# Minibinder design against a DUF1090 domain-containing protein

The target is a DUF1090 domain-containing protein from Betaproteobacteria.

Target sequence: MKRLVSRLLLSFGSMLTATLPLDAAYAADPCLQQRQAILEQIDQAKRHGNENRIAGLNRALREQEAHCTPESLRKKREQDVAEAREEVAERERELQEAKREGRDADKIAKREAKLKEAQEELAQAQKALGT

Starting binder sequence: DNAKTQIKVAYTIIEQPIDSLLSAINKEEAAAKGAGDPRALRAVRKLKRKVRRIRRKIKRLYRQLMAALQ

Predicted structure:
């Protein structure tokens, strides 16, 4: 019992230090990935003595730490999907209106291109949510 | 790769004020809706669409840059 408790505590501590070869869990957490990338840029800015960049990166790090959680990121991804669906619906309405008004082929093609672009953004937003 | 990391960090920095602005706009939209002020609601929604369009363009550029860097 005592040795199992010690192993659990060591395992818990190891998960907190990022020394574990649990790259799958780290890779699945975009907030940790973002934080690590900012920290790497801070180290580089320090080596170059770039004080303005260090200050900007520290500000970005504080914002990331304050607002990025698995829950907040999922809610943002859900909002992105909802917004992309609204955009597709709007572009589709514009295309159908242009067709009903008998607009020329150039005007129709522009609306079709905007609709296709909106559909691609929706697919990207859905992909981001499912990860 | 330092170039990929710099672009990822730049994207994170750019998105933070845009997300803050959209959060503030969403609060103004809710206030206009609750007050029953249709003129204010239309104005806030127009602003919201413009800011969302800018965010989409930045996101698309980021994806293109990351794809080019592999």
């Amino acid at each position: 019992m005592k040795r199992l408790v010690s192993r659990l505590l060591l395992s818990f501590g190891s998960m907190l230090t990022a020394t574990l070869p649990l790259d799958a869990a780290y890779a699945a957490d975009p907030c940790l990935q973002q934080r690590q990338a900012i920290l790497e840029q801070i180290d580089q800015a320090k080596r170059h003595g770039n004080e303005n960049r260090i200050a900007g990166l520290n500000r970005a790090l504080r914002e990331q730490e304050a607002h990025c959680t698995p829950e907040s990121l999922r809610k943002k991804r859900e909002q992105d999907v909802a917004e992309a669906r609204e955009e597709v619906a709007e572009r589709e309405r514009e295309l159908q209106e242009a067709k009903r008004e008998g607009r020329d082929a150039d005007k129709i093609a522009k609306r079709e291109a905007k609709l296709k672009e909106a559909q691609e953004e929706l697919a990207q937003a859905q992909k981001a949510l499912g990860t | 790769d330092n170039a990929k990391t710099q672009i990822k960090v730049a994207y994170t920095i750019i998105e933070q004020p845009i997300d803050s602005l959209l959060s503030a706009i969403n609060k103004e939209e809710a206030a206009a809706k609750g007050a029953g002020d249709p003129r204010a609601l239309r104005a806030v929604r127009k602003l919201k669409r413009k800011v969302r369009r800018i965010r989409r363009k930045i996101k698309r550029l980021y994806r293109q840059l990351m794809a080019a860097l592999q």

All structures and binding outcomes described here are computational predictions, not measurements.

## 1. Q16L

The Q16L mutant scored below its parent, the starting design, in predicted binding and was dropped. Q16, in the binder's first helix, had hydrogen-bonded to the backbone of target A60 and rested against A60 and E63. Leucine's side chain cannot form that bond, which may explain the loss, but the mutant could not be placed reliably enough to tell.

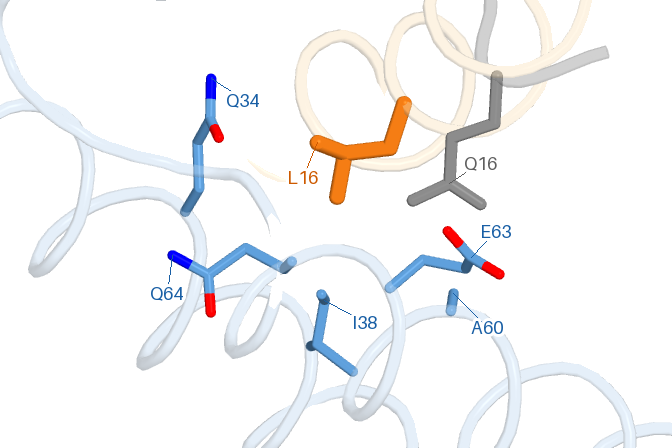
Binder mutation Q16L near target A60, E63 and Q64, with the old side chain in gray, the new one in orange and target residues in blue. Each close-up shows one of several predicted models, with close polar atoms joined by dashes; a bond that most other predictions lack is treated as absent in the text.

## 2. R60K

R60K left computed binding about level, and the parent was retained. On the binder's second helix, R60 had formed salt bridges with target E117 and E121, whereas lysine paired only with E117. A long, positively charged side chain seemed sufficient here, even without the link to E121.

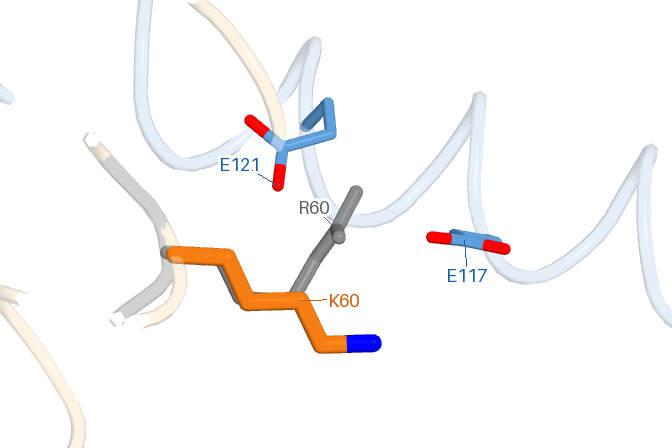
Binder mutation R60K beside target E117 and E121.

## 3. N2L/R63S

N2L/R63S underperformed the parent in silico and was discarded. Binder N2 had hydrogen-bonded to target Q41, while binder R63 had paired with target E121 and lain against Q124. The mutations removed an amide at one end of the interface and a positive charge at the other. The mutant's position on the target was uncertain, and neither mutation could be blamed individually.

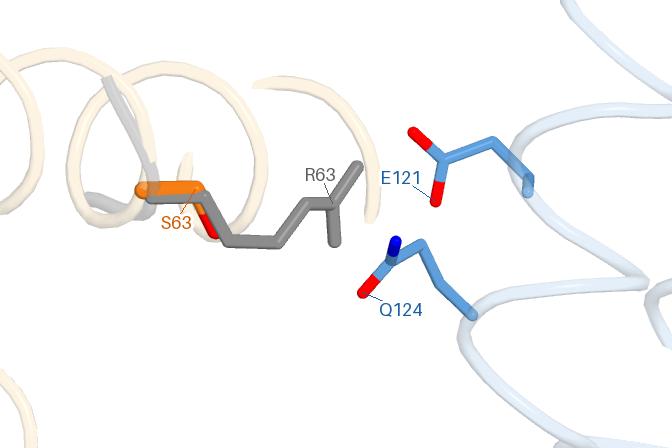
Binder mutation R63S near target E121 and Q124, with the mutant overlaid on the parent's pose.

## 4. R56F

Predicted binding was stronger with R56F, and this mutant became the parent. R56, in the binder's second helix, had formed a salt bridge with target E87 but also sat close to the positive charge of target R91. Phenylalanine instead lay against target E83, A84 and E87. The gain probably came from removing that repulsion and covering the alanine and the nonpolar stems of the glutamates with a ring. Binder R53 took over the pairing with E87 and binder Q6 met target Q41, although binder R60 lost its bridge to E121.

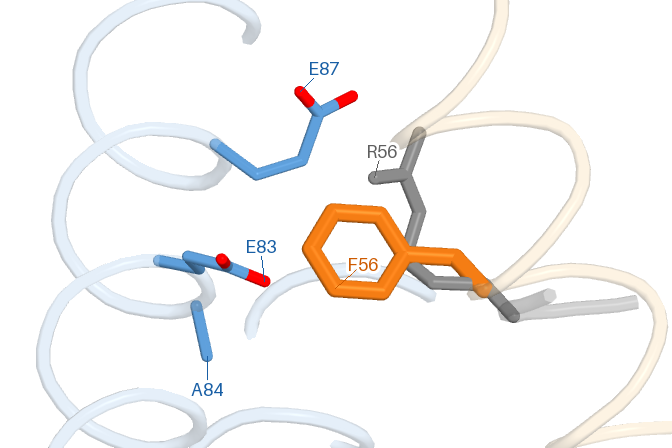
Binder mutation R56F against target E83, A84 and E87.

## 5. R49K/R53K

With R49K/R53K, computed binding went down, so the parent stayed. Binder R49 had only grazed target E90, and lysine made a salt bridge there. Binder R53, however, had bridged to target E87 and E94 and leaned on E87 and R91; lysine kept only the unfavorable proximity to R91. Binder F56 also moved off target E83 toward A118 and E121. The contacts pointed to position 53 as the likelier cause, though this double mutant could not separate the mutations.

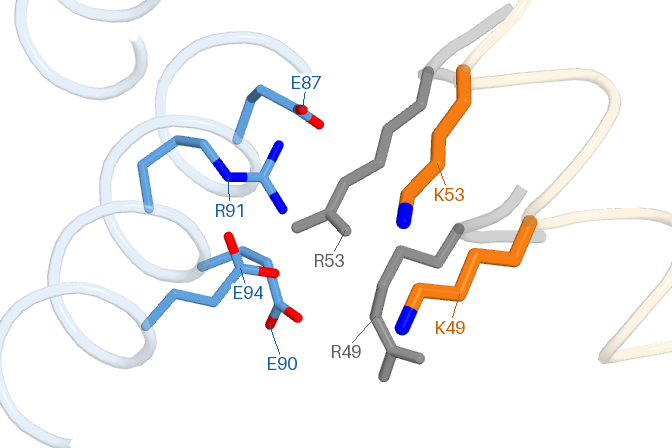
Binder mutations R49K and R53K facing target E87, E90, R91 and E94.

## 6. K59R

K59R came out ahead in the prediction and was carried forward alongside R56F. Like the lysine before it, binder R59 formed a salt bridge with target D80, although it also approached the like charge of target K76. Nearby, binder F56 gained contact with target E121. Arginine's broader charged group may have suited this acidic surface and helped seat the ring, but the contacts explained the gain only in part.

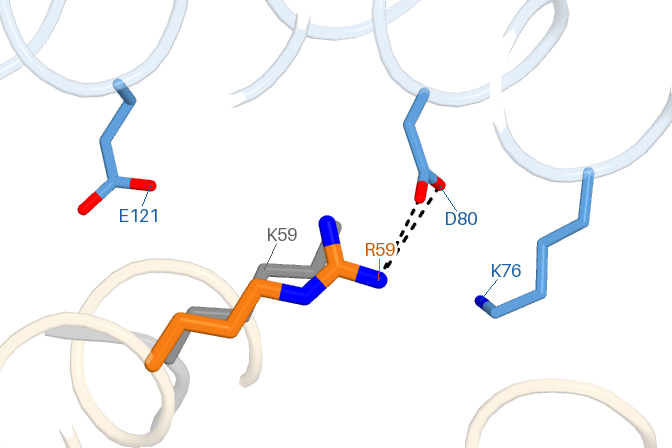
Binder mutation K59R among target K76, D80 and E121.

## 7. V9A/R60H

Predicted binding was far weaker for V9A/R60H, which was not kept. V9, in the binder's first helix, had nestled against target A37, I38 and Q41. The smaller alanine only brushed A37 and Q41, and binder N2 and T5 lost contacts in the same area. Histidine at binder position 60 preserved the contact with target E117 and added a backbone hydrogen bond with E121, but it is shorter than arginine and mostly uncharged. Either the lost packing or the lost charge could have been responsible.

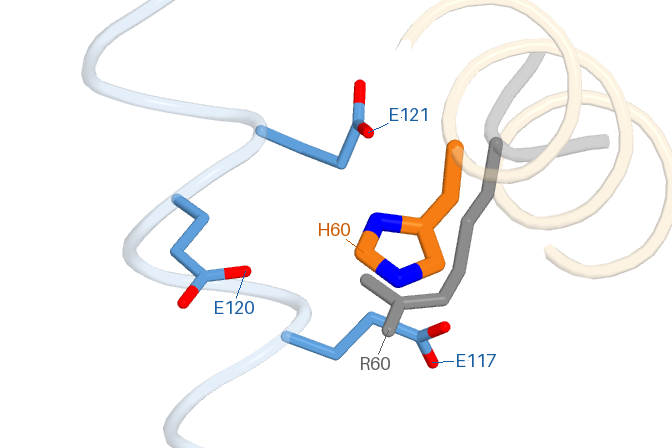
Binder mutation R60H near target E117, E120 and E121.

## 8. R60N

R60N scored far below the parent in computed binding and was set aside. Binder R60 had rested on target E117, whereas asparagine hydrogen-bonded to target Q124 and the binder shifted. Binder R52 lost its salt bridge to target E86, and binder Q6 and R53 lost their packing against target Q41 and E87, respectively. Since lysine had been tolerated earlier, length and positive charge near target E117, E120 and E121 probably mattered, even though the parent showed no steady salt bridge from R60.

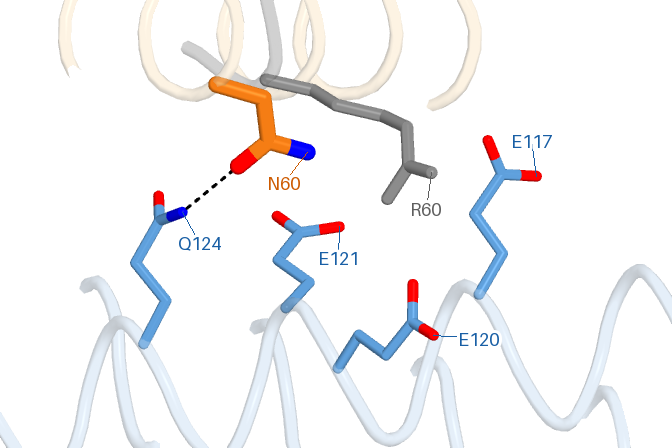
Binder mutation R60N with target E117, E120, E121 and Q124.

## 9. R60A

Computed binding also went down sharply with R60A, leaving the parent in place. Alanine gave up the contact with target E117 and found no lasting replacement. Binder R52 gained a hydrogen bond to the backbone of target E83, but binder N2, Q6 and R49 lost contacts with target Q44, Q41 and E90, respectively. This suggested that the trouble with R60N had been the absence of the long, basic side chain more than anything peculiar to asparagine.

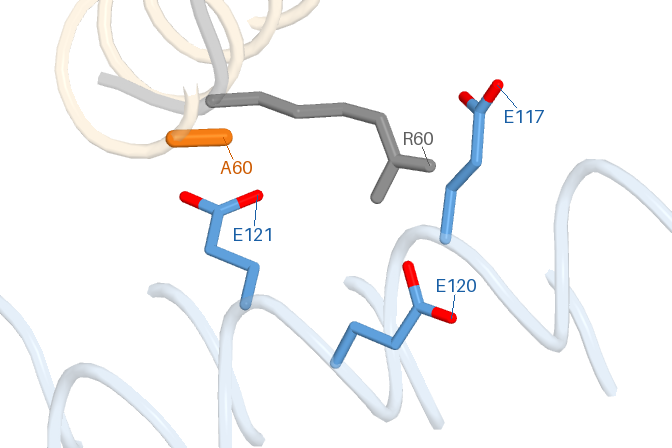
Binder mutation R60A opposite target E117, E120 and E121.

## 10. N2Q

The N2Q mutant was about even with the parent in the prediction and was not adopted. Binder N2 had hydrogen-bonded to target Q41 and Q44. The longer glutamine only skimmed Q44, and binder T5 came away from target A37. Those hydrogen bonds apparently contributed little, as is plausible at an exposed helix end where water competes for them.

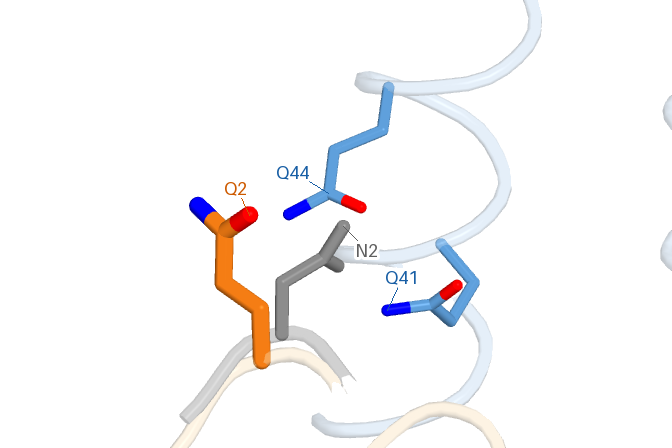
Binder mutation N2Q near target Q41 and Q44.

## 11. T5I

T5I made no clear difference to predicted binding, so threonine stayed. Binder T5 had sat against target A37 and Q41, while isoleucine made only glancing contact with A37, E40 and Q41. Binder N2 and Q6 also lost contacts with Q41. The extra nonpolar bulk seemed to find no snug fit on this partly polar surface.

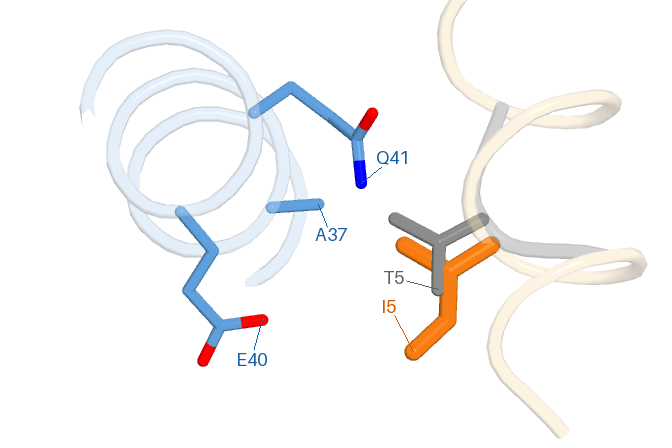
Binder mutation T5I beside target A37, E40 and Q41.

## 12. N2S

In silico, N2S performed much like the parent, which was retained. Serine at binder position 2 lost the hydrogen bonds to target Q41 and Q44 and made no persistent contact, and binder Q6 slipped off Q41. With both a longer and a shorter polar residue tolerated, this position appeared to carry little of the interface.

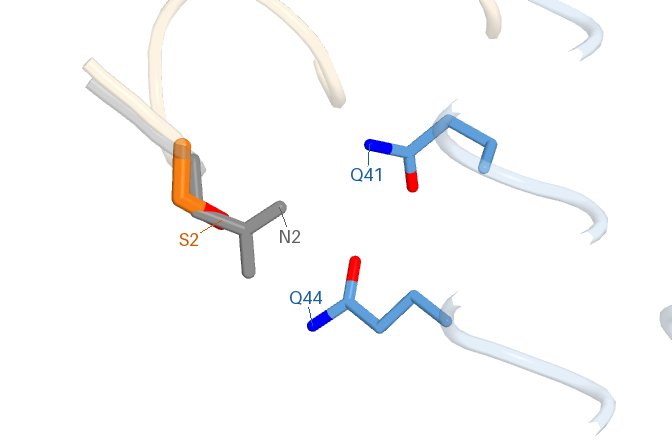
Binder mutation N2S near target Q41 and Q44.

## 13. Q6N/R60N

Q6N/R60N came out far behind in the prediction and was dropped. Asparagine at binder position 6 replaced packing against target Q41 with a hydrogen bond. At binder position 60, it again left target E117 for Q124, and the binder shifted. Binder R53 gave up packing on target E87 and paired with E117, while binder R49 lost target E90 and neared the positive R91. R60N alone had already caused a large drop, so it probably accounted for this one, and Q6N did not rescue it.

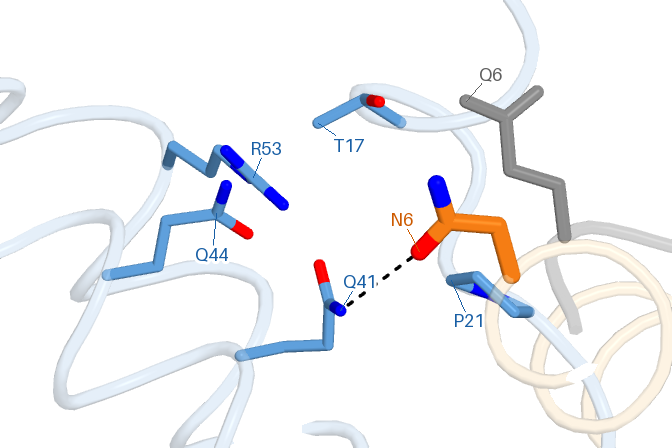
Binder mutation Q6N with target residues including Q41, Q44 and R53.

## 14. Q6S

Computed binding held roughly steady with Q6S, and the parent was unchanged. Binder Q6 had leaned on target Q41, whereas serine made only faint contact with target Q41 and R53. Binder N2 lost its hydrogen bonds to target Q41 and Q44 as well, another sign that the polar contacts at the start of the first helix were dispensable.

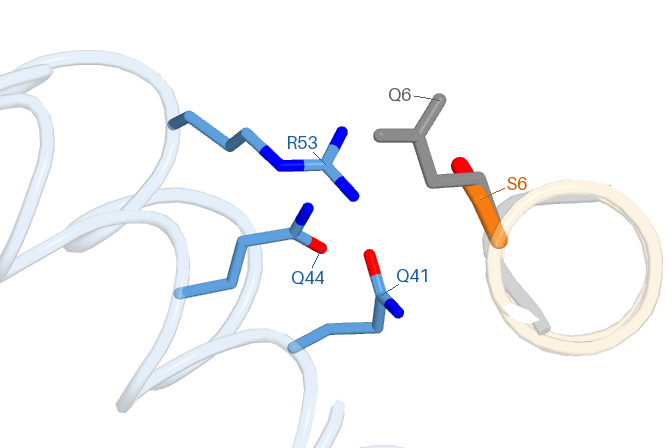
Binder mutation Q6S near target Q41, Q44 and R53.

## 15. Q6M

The Q6M mutant scored about the same as the parent in predicted binding and was not taken further. Methionine at binder position 6 lost the packing against target Q41 and settled on no other target residue. A flexible nonpolar side chain thus offered no more than a small polar one, suggesting that the position was peripheral.

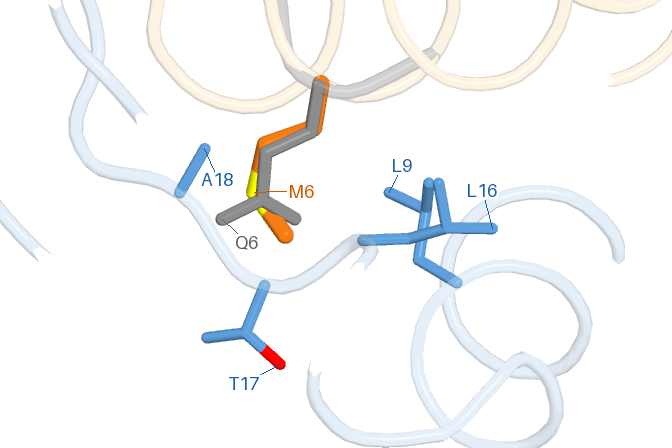
Binder mutation Q6M with target L9, L16, T17 and A18, the parent overlaid on the mutant's pose.

## 16. R53Q

R53Q weakened predicted binding, so arginine stayed. Glutamine at binder position 53 gave up the salt bridges to target E87 and E94 and kept only a light touch on target R91. Binder R49 lost contact with target E90, while binder R52 gained a hydrogen bond to the backbone of target E83. The bridges were apparently worth more than relief from the repulsion with R91. Lysine had also failed to make them, which suggested that arginine's reach and shape mattered along with its charge.

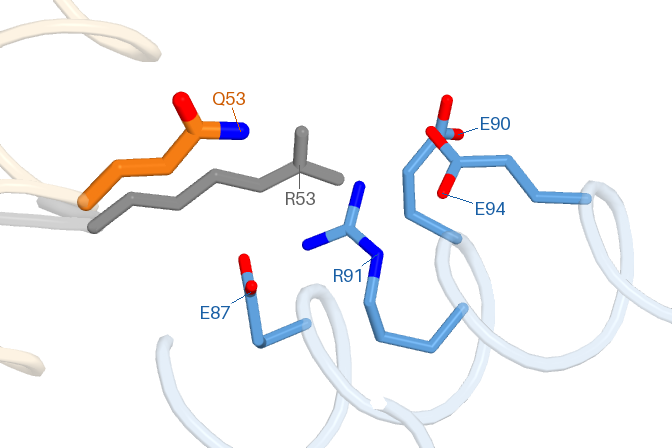
Binder mutation R53Q facing target E87, E90, R91 and E94.

## 17. Q16M/F56N

Q16M/F56N underperformed the parent by a wide margin in silico and was discarded. Methionine at binder position 16 traded the hydrogen bond to target A60 and the contact with E63 for packing against I38. Binder F56 had covered target A84, E87 and E121, but asparagine held no stable contact there. Binder T12 gained contact with target Q34, while binder N2, T5 and R53 lost contacts. Earlier mutants made both the lost ring and the lost amide plausible causes, and their shares could not be separated.

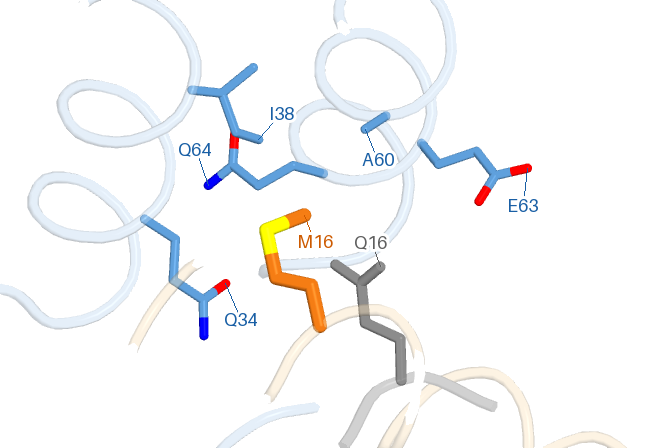
Binder mutation Q16M near target Q34, I38, A60 and E63.

## 18. K8I/R55K

K8I/R55K outperformed the parent in silico, and both mutations were kept. Binder K8 had made no regular contact, whereas isoleucine settled against target Q33 and A37, extending the nonpolar patch beside binder V9. Lysine at binder position 55 kept the salt bridge to target E83 and added one to D80, while remaining near target K76.

Along the first helix, binder T5 gained a hydrogen bond to target E40, and binder T12 and E15 met target Q34 and K76, respectively. Binder N2 lost its bond to target Q44, and binder Q16 left target E63. Better packing, better charge pairing or both could have produced the gain.

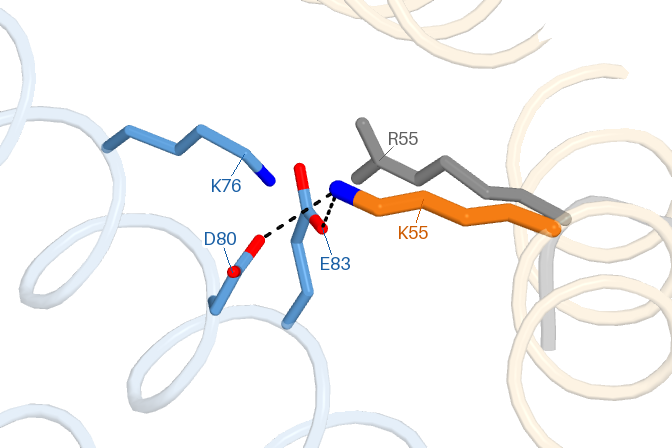
Binder mutation R55K beside target K76, D80 and E83.

## The final design and what the target favors

The best design overall was K8I/R55K/R56F/K59R. Its predicted binding was far stronger than that of the starting design, and its interface was modelled with confidence.

Final binder sequence: DNAKTQIIVAYTIIEQPIDSLLSAINKEEAAAKGAGDPRALRAVRKLKRKVRRIKFKIRRLYRQLMAALQ

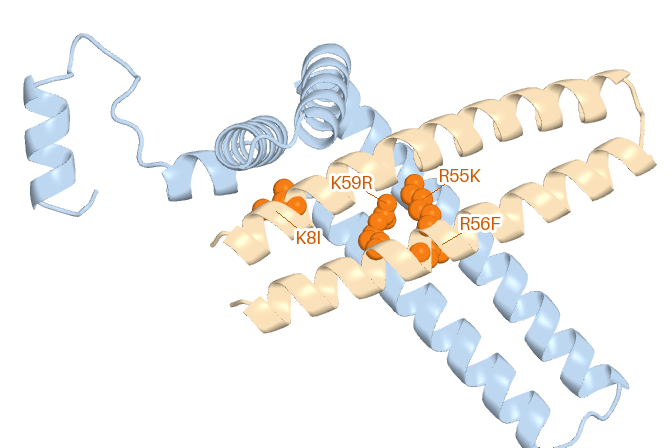
The whole final complex, with the target in pale blue, the binder in pale orange and the side chains that differ from the start as orange spheres.

The predictions favored a basic second helix along the target's acidic surface. Binder position 60 called for a long, positive side chain near target E117 and E120: lysine was tolerated in the starting design, while asparagine and alanine were very costly later. Arginine was preferred at binder position 53, bridging to target E87 and E94, and at 59, bridging to D80 and E121. Binder K48, R52, K55 and R63 added salt bridges, though none of these positions was tested alone. The exception was binder position 56, where phenylalanine over target A84 and the surrounding glutamates did better than an arginine close to target R91.

On the first helix, the favored design placed branched nonpolar residues against the target, with binder I8 and V9 over the patch around A37 and binder I13 on A60. The evidence for I8 and V9 came only from double mutants. Binder E15 and D19 paired with target K76. Glutamine remained the safer choice at binder position 16, although it was not among the final contacts, and the single mutations at positions 2, 5 and 6 changed little.

Above all, the predictions argued against short, uncharged residues at binder position 60 and against giving up the arginine at 53. Less conclusively, they also disfavored a nonpolar residue at 16, a smaller one at 9 and a small polar one at 56.